# Mutations in an antibody Fv against a Hyphomicrobiales DUF4440 domain-containing protein

Target: MSLNKPDIDMFFALETSLHRPEIRASREVVSDLIADEFIEFGKFGRVYNKQITVEALAGETAQASASLPYVSDFSVRPLSDRVVLVTYKSIRTSADCQNNDETLRSSIWKLMAGRWQMIFHQGTPVPNQ

Starting Fv: VH: EVQLVESGGGLVQPGGSLRLSCAASGFDIGYFWMSWVRQAPGKGLEWVATIVPRSSKAYYLDSVKGRFTISRDSSKNTLYLQMNSLRAEDTAVYYCAPLGVILVSYWGQGTLVTVSS VL: DIQMTQSPSSLSASVGDRVTITCKASQNIDRQLAWYQQKPGKAPKTLIYLAINLLTGVPSRFSGSGSGTDFTLTISSLQPEDFATYFCLQDLSFPWTFGQGTKVEIK

The site spanned the target's helical stretch from K5 to S17, the nearby R20, E22, I23 and D32, and a loop running into the strand at Y70. Numbering is sequential along the target, heavy chain (HC) and light chain (LC). All structures and changes in binding were computed, not measured. The starting Fv served as the initial lead.

## HC F to N at position 32

Benchmarked against the current lead, HC F to N at position 32 ranked far lower for predicted binding. In CDR-H1, F32 had rested on target D9, M10 and A13. The variant could not be docked reliably, suggesting that a small, polar amide could not replace the ring's broad nonpolar face.

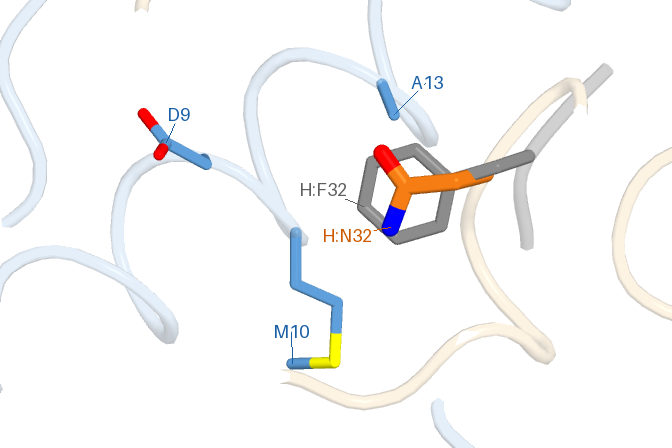
HC F to N at position 32 beside target D9, M10 and A13, with the old side chain gray, the new one orange and target residues blue. Throughout, dashed lines are the polar contacts of just the one model drawn; only those that persist from model to model count as bonds in the text.

## HC V to S at position 101, LC T to Q at position 56

One would expect HC V to S at position 101 with LC T to Q at position 56 to bind much more weakly than the current lead. HC V101 in CDR-H3 had covered target F12 and T16, while LC T56 in CDR-L2 met target K5. No dependable binding mode emerged. Lost hydrophobic cover was plausible, but either mutation could have been responsible.

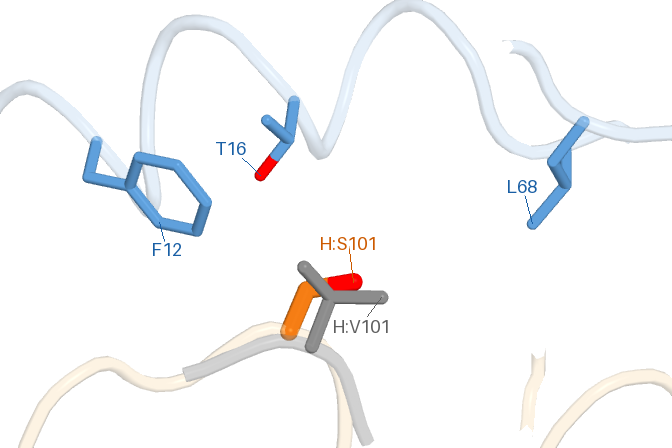
HC V to S at position 101, with target F12, T16 and L68.

## HC Y to K at position 59

Predicted binding after HC Y to K at position 59 was essentially unchanged. This CDR-H2 tyrosine had only grazed target E22, and lysine found no lasting partner despite its complementary charge. LC N53 also left target Y70. The lead stayed.

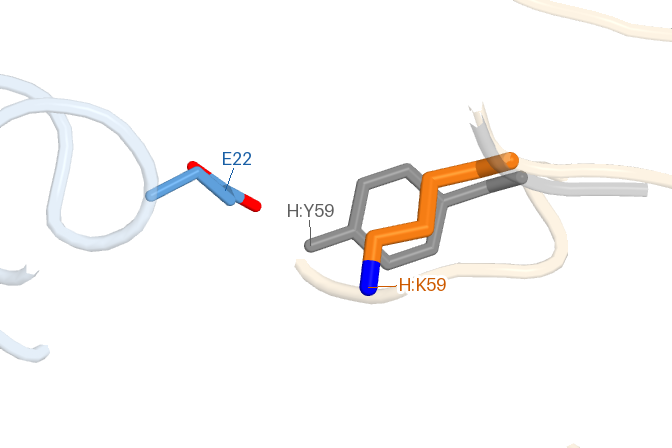
HC Y to K at position 59, with target E22.

## HC V to I at position 52

All told, HC V to I at position 52 was predicted to bind more strongly and became the current lead. Both residues packed on target I23 from CDR-H2, where the extra carbon may have improved the hydrophobic fit. HC Y31 also gained a hydrogen bond to the target W116 backbone.

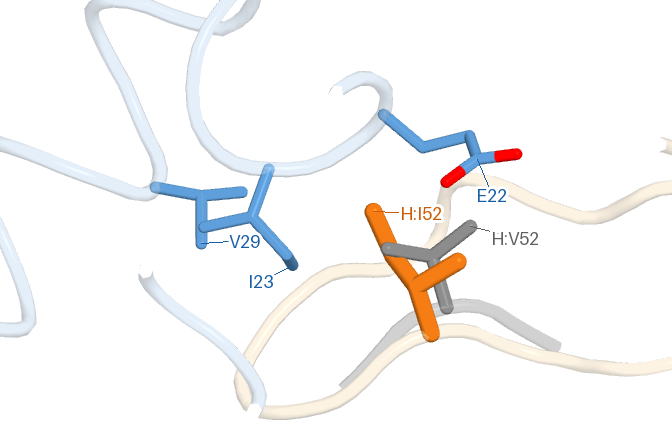
HC V to I at position 52, with target E22, I23 and V29.

## HC V to T at position 101, LC F to Y at position 94

HC V to T at position 101 with LC F to Y at position 94 ranked below the current lead for predicted binding. HC T101 kept target F12 but lost T16, while LC Y94 in CDR-L3 traded packing on target E22 for a hydrogen bond. HC Y31, W33 and Y59 lost contacts with target W116, S17 and E22, respectively. A polar group again appeared unwelcome at HC 101, although neither variant isolated it.

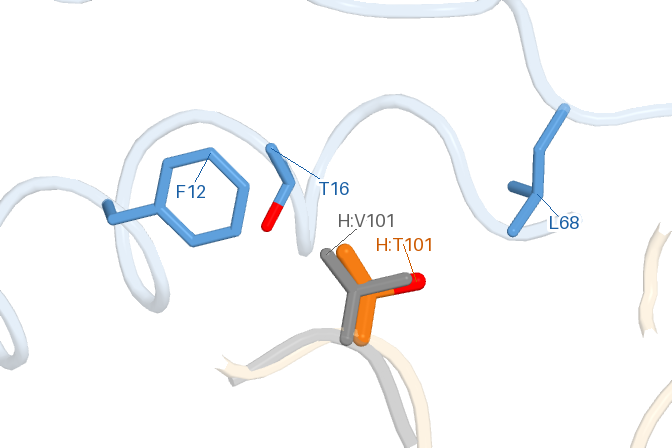
HC V to T at position 101, with target F12, T16 and L68.

## HC L to M at position 103

One would expect HC L to M at position 103 to bind about as tightly as the current lead, which was retained. Methionine preserved the CDR-H3 packing on target F12, and its backbone hydrogen-bonded to target K5. That gain may have been offset as LC D30 lost target S67 and LC Q32 lost its bond to the target L68 backbone.

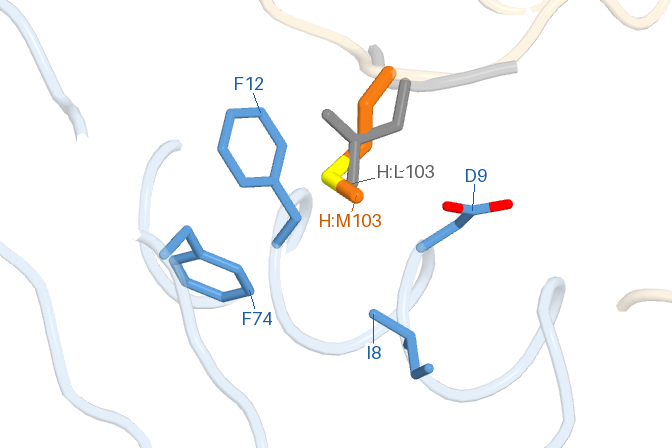
HC L to M at position 103, with target I8, D9, F12 and F74.

## HC P to R at position 53

Predicted binding after HC P to R at position 53 fell sharply. The CDR-H2 proline had only brushed target S17, I23 and V29, yet arginine left no credible docked structure. Proline may have held the loop's shape, or there may have been no room for a larger residue.

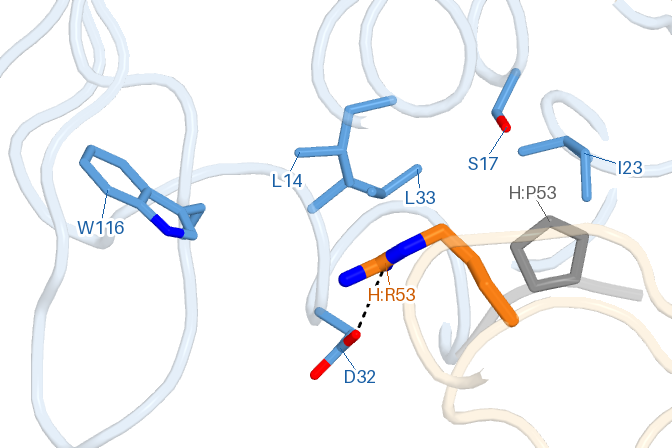
HC P to R at position 53, with target L14, S17, I23, D32, L33 and W116.

## LC I to V at position 52

Overall, LC I to V at position 52 was predicted to bind much like the current lead and was not kept. The shorter CDR-L2 side chain reduced packing on target Y70 to a glancing touch, suggesting that this contact contributed little.

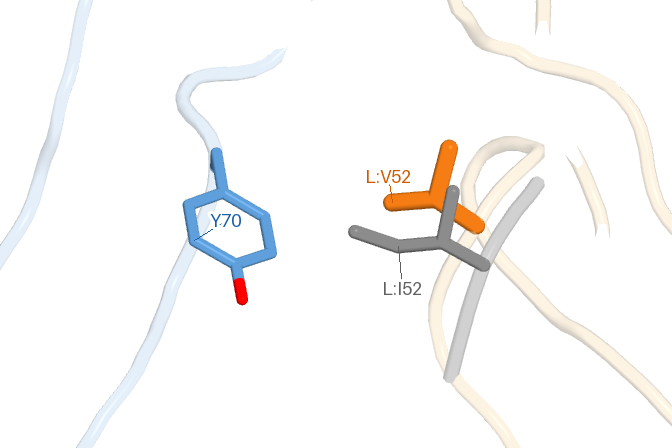
LC I to V at position 52, with target Y70.

## HC P to L at position 53, HC Y to M at position 106

Set against the current lead, HC P to L at position 53 with HC Y to M at position 106 ranked far lower for predicted binding. No reliable complex was obtained. The result fitted a need for compact, rigid proline, but methionine also lacked the hydroxyl that linked HC Y106 in CDR-H3 to target D9, leaving the cause unresolved.

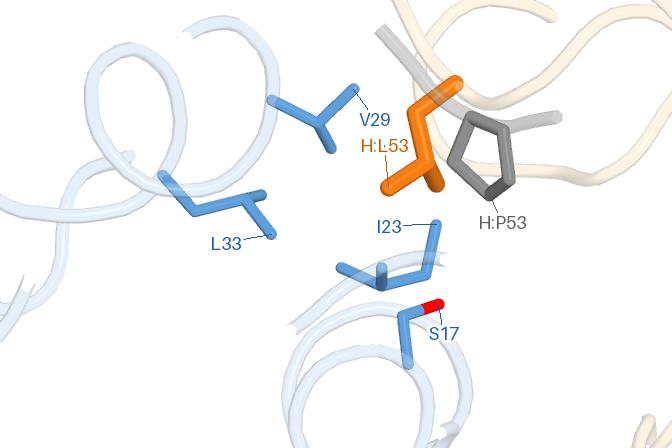
HC P to L at position 53, with target S17, I23, V29 and L33.

## HC V to S at position 104

One would expect HC V to S at position 104 to bind more tightly, and it became the current lead. Valine in CDR-H3 had pressed against target K5 and D9, whereas serine hydrogen-bonded to both. A small hydroxyl probably suited these charged neighbors better than methyl groups did.

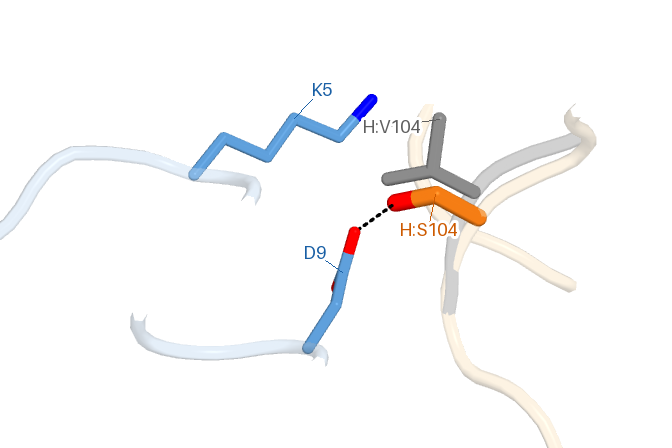
HC V to S at position 104, with target K5 and D9.

## LC L to F at position 50, LC L to Y at position 92

Predicted binding improved after LC L to F at position 50 with LC L to Y at position 92, and both were carried forward. In CDR-L2, L50 had skimmed target L68 and P69, whereas F50 packed on target Y70. In CDR-L3, L92 had grazed target R20, E22 and A66, whereas Y92 settled on A66. HC W33 gained packing on target S17, and HC V101 lost target T16. The rings probably filled space the leucines had left, though their shares were unknown.

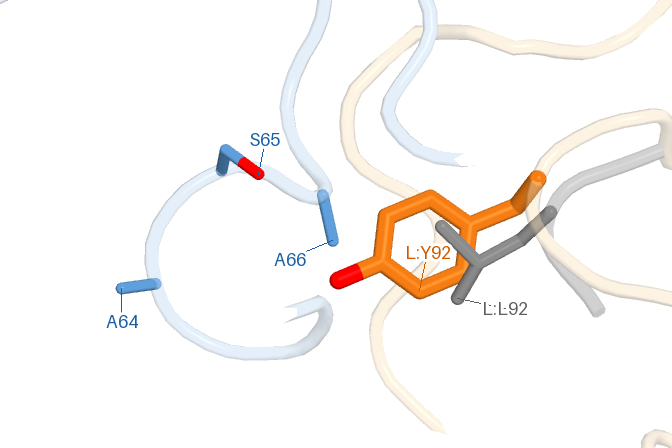
LC L to Y at position 92, with target A64, S65 and A66.

## HC I to V at position 52, LC F to L at position 50

All told, HC I to V at position 52 with LC F to L at position 50 was predicted to bind more weakly than the current lead. HC V52 scarcely reached target I23, LC L50 met target L68 instead of Y70, and HC W33 lost packing on target S17. New HC R54 contacts with target D32, L33 and W116 apparently did not compensate. The result supported the larger residues without separating their effects.

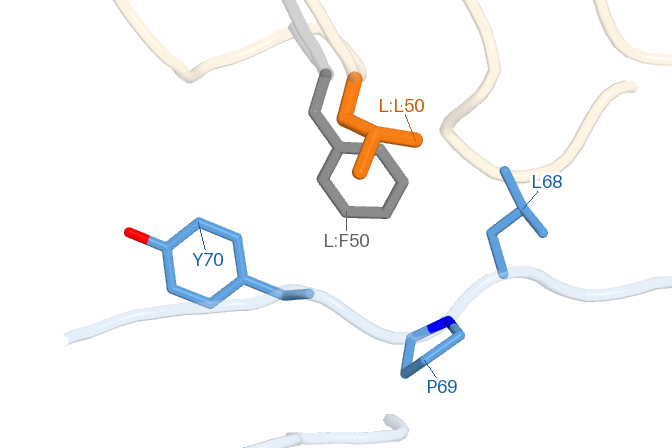
LC F to L at position 50, with target L68, P69 and Y70.

## HC L to M at position 103, LC T to V at position 56

HC L to M at position 103 with LC T to V at position 56 ranked higher for predicted binding and became the current lead. HC M103 reached target F74 as well as F12, while LC 56 remained marginal to target K5. LC D30 regained target S67, and LC N53 lost packing on target Y70. Flexible methionine can fit well among aromatic rings, but it had been neutral alone, so the gain may have depended on LC V56 or the intervening mutations.

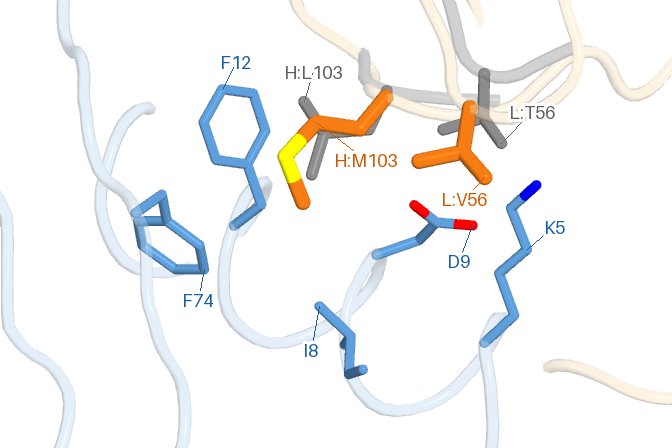
HC L to M at position 103 and LC T to V at position 56, with target K5, I8, D9, F12 and F74.

## HC R to T at position 54

One would expect HC R to T at position 54 to bind more weakly than the current lead. The CDR-H2 arginine had formed a salt bridge with target D32 and packed against the like-charged target R115. Threonine only skimmed target V29, D32 and L33. The lost bridge and packing probably outweighed relief from repulsion and renewed HC I52 contact with target I23.

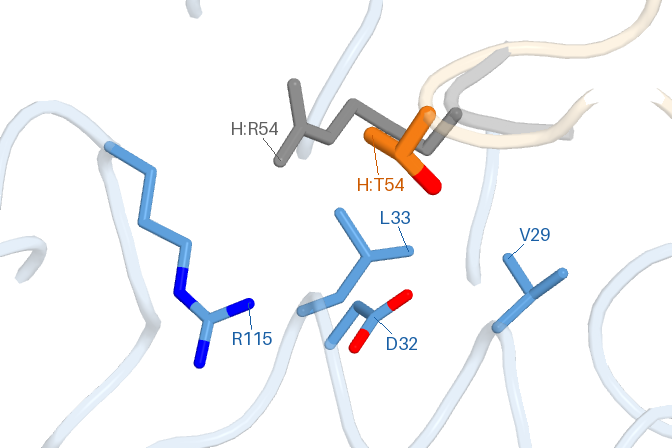
HC R to T at position 54, with target V29, D32, L33 and R115.

## HC S to K at position 104

Predicted binding after HC S to K at position 104 dropped steeply. Lysine replaced serine's hydrogen bond to target D9 with a salt bridge, and HC R54 gained contacts with target D32, L33 and W116. However, HC V2 and Y106 lost packing on target P6 and D9, respectively. The long side chain may have crowded this spot or been repelled by target K5.

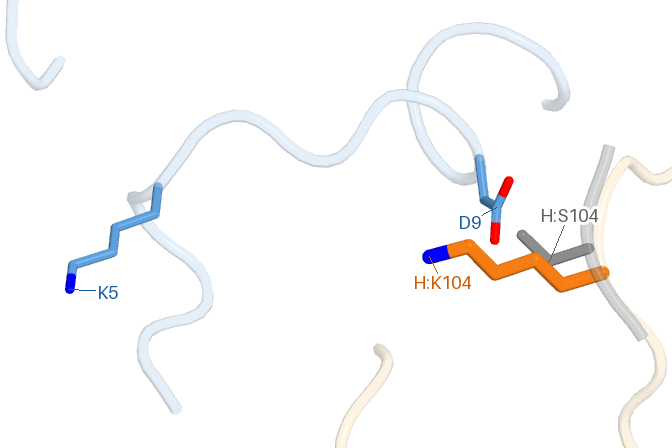
HC S to K at position 104, with target K5 and D9.

## The final design

The best design carried HC I52, M103 and S104 with LC F50, V56 and Y92. It ranked far above the starting Fv for predicted binding, with a confidently modelled interface.

Final Fv: VH: EVQLVESGGGLVQPGGSLRLSCAASGFDIGYFWMSWVRQAPGKGLEWVATIIPRSSKAYYLDSVKGRFTISRDSSKNTLYLQMNSLRAEDTAVYYCAPLGVIMSSYWGQGTLVTVSS VL: DIQMTQSPSSLSASVGDRVTITCKASQNIDRQLAWYQQKPGKAPKTLIYFAINLLVGVPSRFSGSGSGTDFTLTISSLQPEDFATYFCLQDYSFPWTFGQGTKVEIK

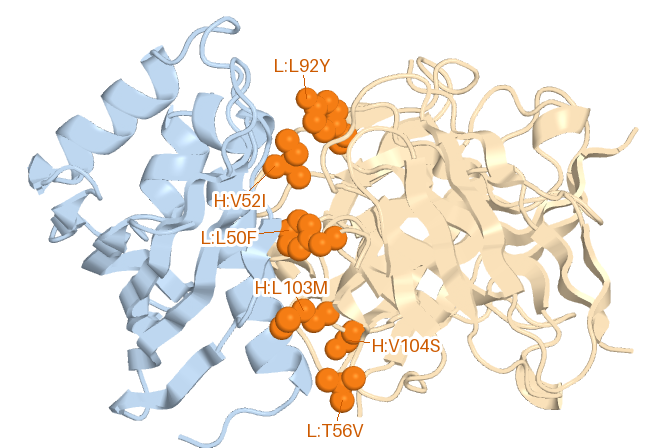
The final complex, with the target pale blue, the binder pale orange and side chains differing from the start as orange spheres.

## What this target wants

The predictions favored nonpolar cover on the target's first helix: an aromatic HC F32 over target M10 and A13, and hydrophobic HC V101 and M103 around target F12. Target D9 was best served by a small hydroxyl at HC 104, alongside HC Y106. In CDR-H2, the preference was for isoleucine at 52, proline at 53 and arginine at 54, facing target D32. Aromatic LC F50 and Y92 were favored as a pair, finally resting against target F12, Y70 and V71, and target L68, respectively.

The predictions argued against asparagine at HC 32, larger residues at HC 53, threonine at HC 54, lysine at HC 104 and, less certainly, polar residues at HC 101. HC 59 and LC 52 tolerated the mutations tried. A new hydrogen bond or salt bridge was no guarantee of better predicted binding when contacts elsewhere were lost.